Designing a nanobody against a DUF5675 protein

The target was a DUF5675 domain-containing protein from Gammaproteobacteria. Its site consisted mostly of loops, with hydrophobic side chains lying among polar and charged ones.

Target sequence: MKLTRLKTSERGTFGKIQLPSGAVLSTLELPWLNNQRQISCIPASIYQCNIVNSPKFGRVYQVKDVPNRSHILIHAGNWTKDTQGCILVGMSNNDTQLFESRKALNLLMNELNGQSFKLEVIEAYE

Starting nanobody: QVQLVESGGGLVQAGGSLRLSCAVSGRTSPVSFIGWFRQAPGKEREFVAGIYLLTGLTYVADSAKGRFTISRDNAKNSVYLQMDSLKPEDTALYYCAAGKIRGPRQDDPGDPDDYWGQGTQVTVSS

Structure prediction before any mutation:
């Protein structure tokens, strides 16, 4: 699966993620701040993603082996304040927030059905 | 270039308060984020609190939530960390850092991603 970062500002890093079906969801991450824990998005790279049971978020995918980071998840949230470096998914966005993040996460989880996958994170800023 | 000068550190008893100041000077137009980090002996540097300069959005690490408050004074080009209810485990060298959000442009080869002050010592006695 490919996550393409499209815009970044103090309001967050907005992008798109393409599911195996060809469906496209919106994404939101923090801005890049040198991979600093709690305040930065993760480095652009290829990551293995596996199902985990998070005490806070329940059954979600974890992005594994991020340099100097831990517990990087794909989970629900509409605003940058909802993440400390995790990837948020939504049905749409307005360059300030995501919309319908729970619905988007459910679509992603249903389509992947617990199967592990590789996530390629790329930057394609205008 | 951006220069950062921390002040306000010192020795304080547990339960006390300190206010750290970060004076920001130089070419500040690319700077989007000012943050406080700390490093205790034998530990990794950790994020404490930060503020985005355009939106005024603030982030506070879980270890400091409810005790520390970050603010800024644009007239003085300064960012403050108000530290209340200090504990011995807050003892550390506190750094101010300035970061730029990577935009749609590649980095200028001569322009660093972030800037760091020299640090100010905070010692909390029990």

All structures and outcomes here were computed, not measured. Numbering is sequential along each chain and follows no antibody scheme.

In the starting model, the binder's CDR2 loop gathered around target Glu10, while CDR1 Phe33 and framework Phe47 met target Ile39. Framework Glu44 formed a salt bridge with target Arg37, and CDR3 reached target residues including Pro31, Trp32 and Tyr125. Each round mutated the best design so far, called the working design.

Round 1 tried F33I in CDR1, which ranked worse than the start. Binder Phe33 had rested against target Leu33 and Ile39, and with isoleucine the complex could not be placed reliably. A smaller, branched side chain probably covered this hydrophobic patch less well than the ring. Phenylalanine stayed.

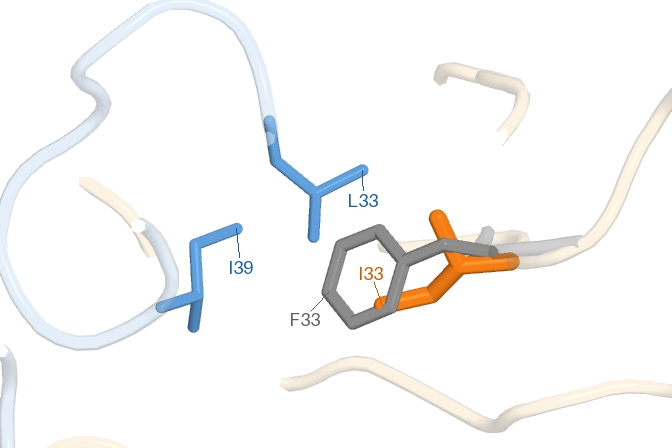
F33I is shown with target Leu33 and Ile39, the old side chain in gray, the new in orange and target residues in blue. Only one of the repeated predictions is pictured each time, with dashes for its possible hydrogen bonds; the text goes by what most predictions agree on, which may be fewer bonds.

Round 2 combined Y52L in CDR2 with P104H in CDR3, and the pair scored far below the start. Binder Tyr52 had touched target Glu10, Pro31 and Leu33, and binder Pro104 had met target Tyr125. The discarded variant gave no dependable binding geometry, and either mutation could have been responsible.

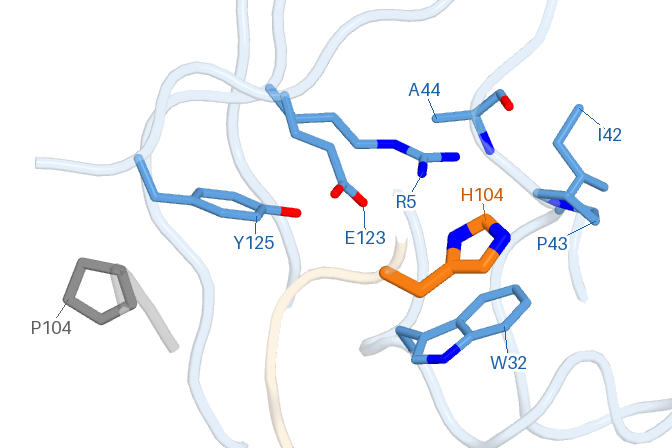
P104H is shown on the earlier design's pose, near target Trp32, Pro43, Glu123 and Tyr125.

Round 3 made P104Q alone, which ranked far better and became the working design. In place of proline's contact with target Tyr125, binder Gln104 lay against target Trp32 and Pro43, hydrogen-bonded to the backbone of Ala44 and made a backbone hydrogen bond with Glu123. Glutamine's reach and polar amide apparently suited this spot, outweighing a lost contact between binder Arg102 and target Trp32.

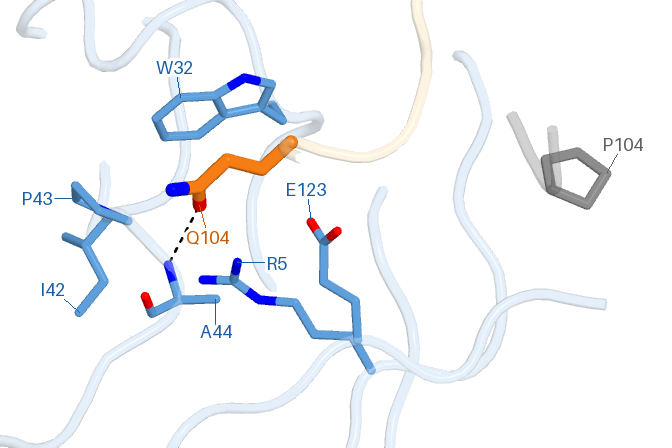
P104Q is shown with the old binder laid onto the new pose, near target Trp32, Pro43, Ala44 and Glu123.

In round 4, L54D in CDR2 was strongly disfavored by the calculation. Binder Leu54 had made a backbone hydrogen bond to target Glu10, whereas the variant had no trustworthy placement. Aspartate plausibly brought a repelling negative charge next to that glutamate. Leucine was retained.

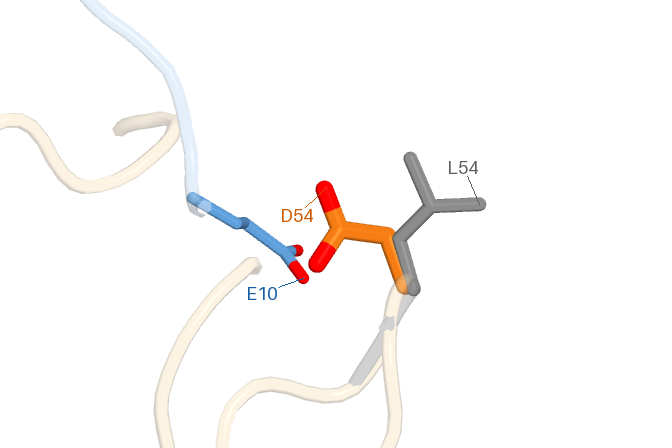
L54D is shown on the earlier design's pose, beside target Glu10.

Round 5 introduced G99F and G103P in CDR3, which together scored above the working design and were kept. Binder Gly99 had lacked a steady partner, but Phe99 reached target Leu33, Gln36 and Ile39. Binder Pro103 settled against target Tyr125, which glycine had only grazed. Contacts with target Thr8 and Arg11 were lost elsewhere. Added hydrophobic burial and a stiffer loop may both have helped, but their shares could not be separated.

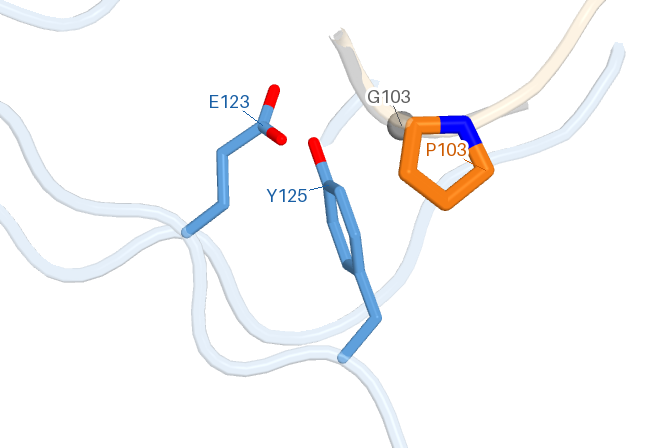
G103P is shown with target Glu123 and Tyr125.

Round 6 paired Y52K with F99Y, ranked far worse and was dropped. Binder Lys52 hydrogen-bonded to the backbone of target Glu10 but gave up tyrosine's contact with Pro31. Binder Tyr99 kept target Leu33 and Ile39 while losing Gln36. Removing one ring, or adding a hydroxyl to the other near hydrophobic residues, could explain the result.

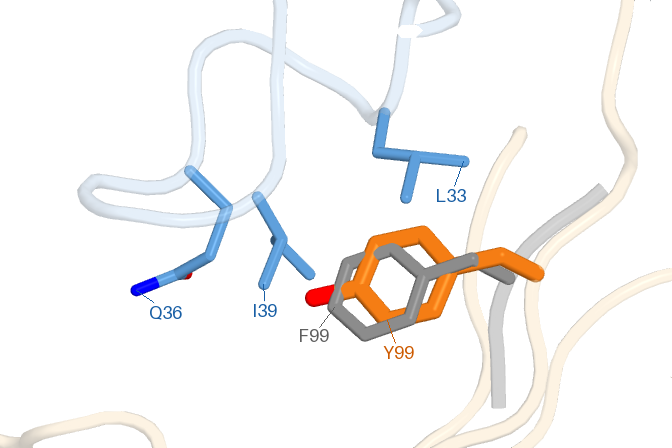
F99Y is shown with target Leu33, Gln36 and Ile39.

Round 7 tested Y52S with F99Y and also scored far below the working design, which stood. Binder Ser52 hydrogen-bonded to target Glu10 without reaching Pro31, and binder Tyr99 again missed target Gln36. Binder Ile101 gained target Leu33, but hydrogen bonds from binder Thr55 to target Glu10 and binder Gln104 to target Glu123 disappeared. The new polar contact seemed a poor exchange for these losses.

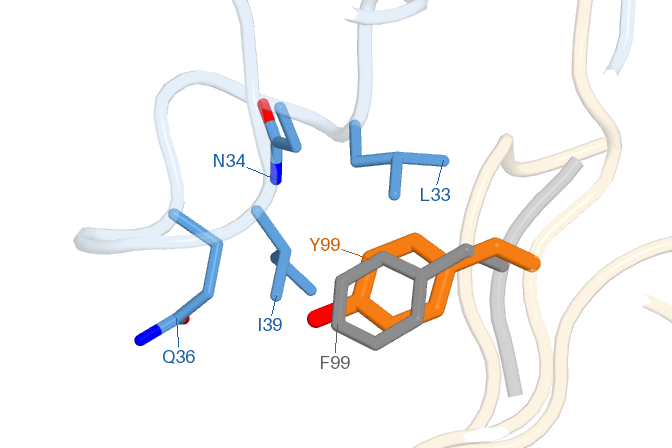
F99Y is shown with target Leu33, Asn34, Gln36 and Ile39.

In round 8, D114W in CDR3 was disfavored and set aside. Binder Asp114 had hydrogen-bonded to target Asn34, whereas tryptophan leaned on target Ile39. Other contacts shifted, with binder Phe47 losing target Gln38. The bulky ring may have unsettled its neighbors while removing a useful polar interaction.

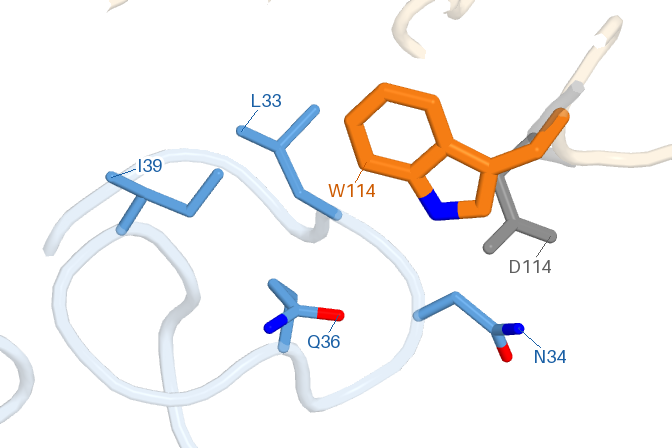
D114W is shown with target Leu33, Asn34, Gln36 and Ile39.

Round 9 brought L53F in CDR2 and D113G in CDR3, which ranked about level with the working design and were not adopted. Before and after, binder position 53 only brushed target Glu10, and position 113 target Asn34. New hydrogen bonds appeared from elsewhere in CDR3 to target Trp32, Asn34 and Glu123, so the contacts did not fully explain the tie.

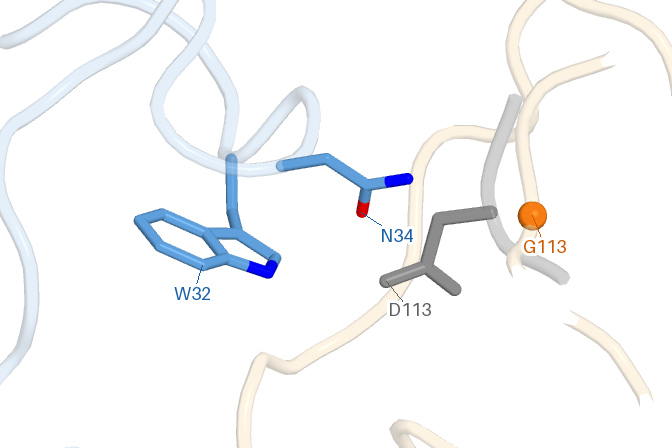
D113G is shown with target Trp32 and Asn34.

Round 10 made D108S in CDR3 and left the ranking essentially unchanged. Neither side chain held a lasting contact with the target, so removing the charge presumably mattered little. Aspartate remained.

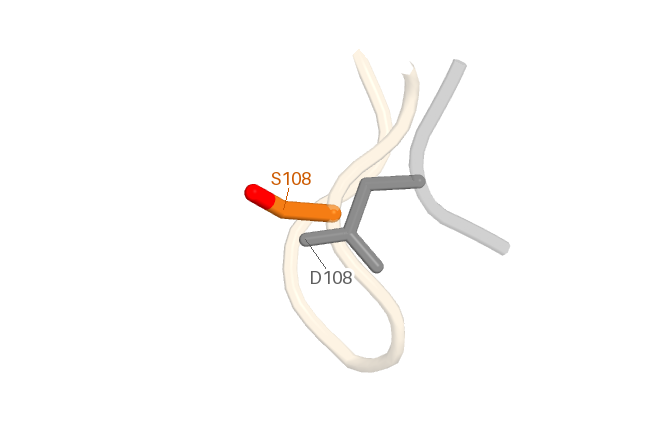
D108S is shown, with no target residue close enough to draw.

Round 11 combined F33L and D113A, which scored below the working design and were discarded. The binder's new leucine only skimmed target Leu33 and Ile39, echoing the loss of the ring in round 1. Binder Ala113 stayed peripheral, but neighboring Asp114 lost its hydrogen bond to target Asn34, so either mutation may have contributed.

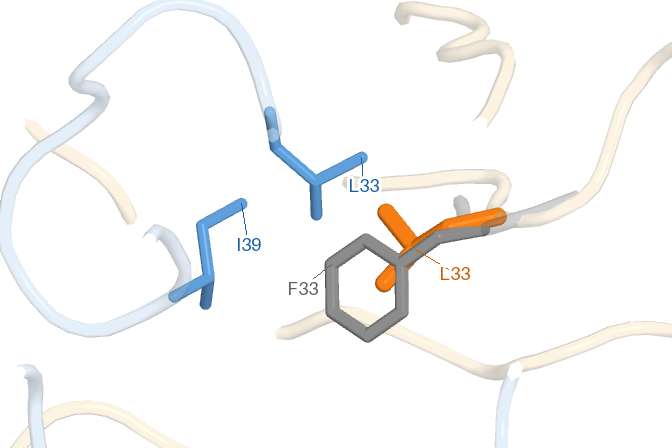
F33L is shown with target Leu33 and Ile39.

In round 12, T55I and Y59I in CDR2 were favored by the calculation and carried forward. Binder Ile55 lost threonine's side-chain hydrogen bond to target Glu10, but kept the backbone bond and nestled against both Glu10 and Arg11. Charged side chains have nonpolar stems, which isoleucine may have covered well. Binder Ile59 gave up tyrosine's contacts with target Thr80 and Lys81, while binder Ser32 gained contact with target Glu10.

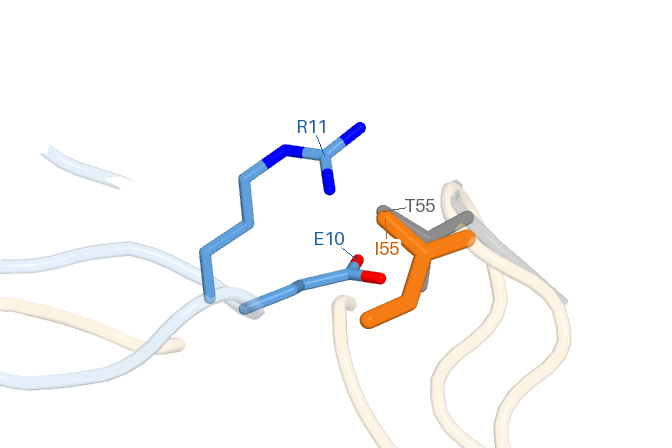
T55I is shown with target Glu10 and Arg11.

Round 13 tried I55R with the CDR3 mutation R102Y, and the pair ranked far worse. Binder Arg55 formed a salt bridge with target Glu10 but also approached the positive charge of Arg11, and binder Ser32 lost its contact. Binder position 102 stayed at the fringe of target Trp32. Charge repulsion was a plausible, though unisolated, cause. Neither mutation was kept.

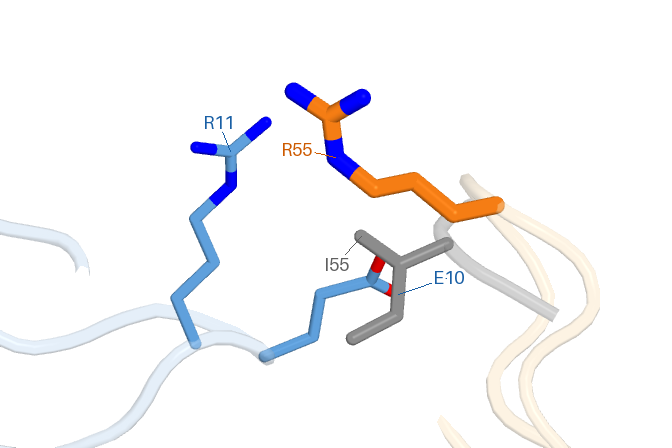
I55R is shown with target Glu10 and Arg11.

Round 14 joined S32N in CDR1 to Y52V and scored below the working design, which was retained. Binder Asn32 added a hydrogen bond to target Glu10, while binder Val52 touched that glutamate but not target Pro31. Again, an extra bond to Glu10 apparently failed to make up for the missing ring.

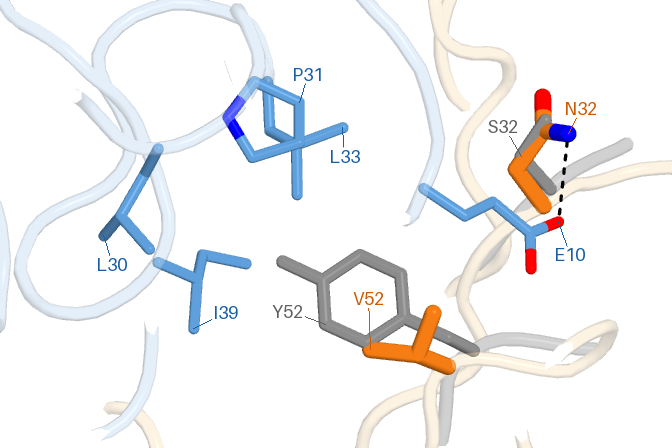
Y52V and S32N are shown with target Glu10, Leu30, Pro31, Leu33 and Ile39.

Round 15 combined I34V in CDR1 with the reversion I59Y, ranked about the same and was not adopted. Binder position 34 had no steady target contact in either form. Binder Tyr59 recovered its hydrogen bond to target Thr80 and its contact with Lys81. This suggested that those contacts were dispensable and that T55I had driven round 12, although I34V blurred the comparison.

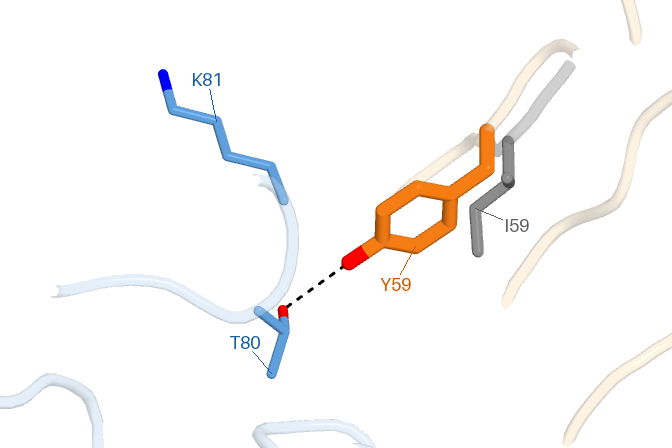
I59Y is shown with target Thr80 and Lys81.

In round 16, S32R with F99Y was strongly disfavored and dropped. Binder Arg32 touched target Glu10, as serine had, without forming a salt bridge. Binder Tyr99 kept target Leu33 and Gln36 and added Ile39, so the contacts did not explain the decline. Burying a charge or a hydroxyl without a partner was one possibility.

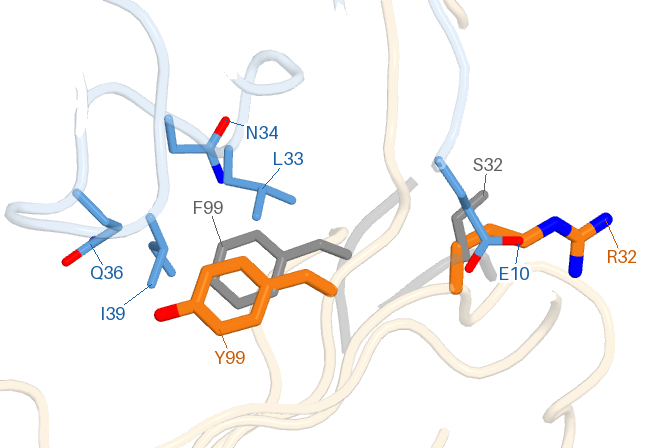
F99Y and S32R are shown with target Glu10, Leu33, Asn34, Gln36 and Ile39.

The best design overall came from round 12. It carried T55I, Y59I, G99F, G103P and P104Q, ranked far better than the start and had a confidently predicted interface.

Final nanobody: QVQLVESGGGLVQAGGSLRLSCAVSGRTSPVSFIGWFRQAPGKEREFVAGIYLLIGLTIVADSAKGRFTISRDNAKNSVYLQMDSLKPEDTALYYCAAFKIRPQRQDDPGDPDDYWGQGTQVTVSS

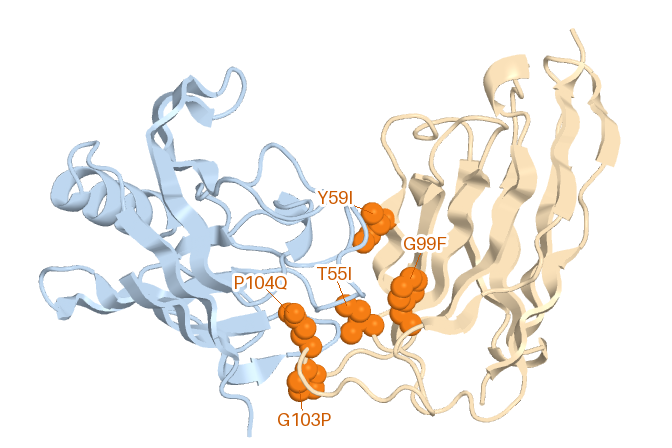
The final complex is shown with the target in pale blue, the binder in pale orange and side chains that differ from the start as orange spheres.

For this target, the predictions favored aromatic cover over target Leu33 and Ile39, from binder Phe33 alongside framework Phe37 and Phe47. Binder Phe99 extended that cover and was favored together with Pro103. The clearest single gain was binder Gln104, which combined packing near target Trp32 with hydrogen bonds to Ala44 and Glu123. Around target Glu10, the preferred binder offered backbone hydrogen bonds from positions 53 to 55, nonpolar side chains at 54 and 55, and Tyr52 reaching to target Pro31.

The predictions disfavored smaller aliphatic residues at binder position 33, aspartate at 54 and tryptophan at 114. Arginine at 55, tyrosine at 99 and every tested replacement of Tyr52 also appeared only in lower-ranking designs, though always with a second mutation. Near target Glu10, the calculations generally preferred close nonpolar contact to added charges or side-chain hydrogen bonds.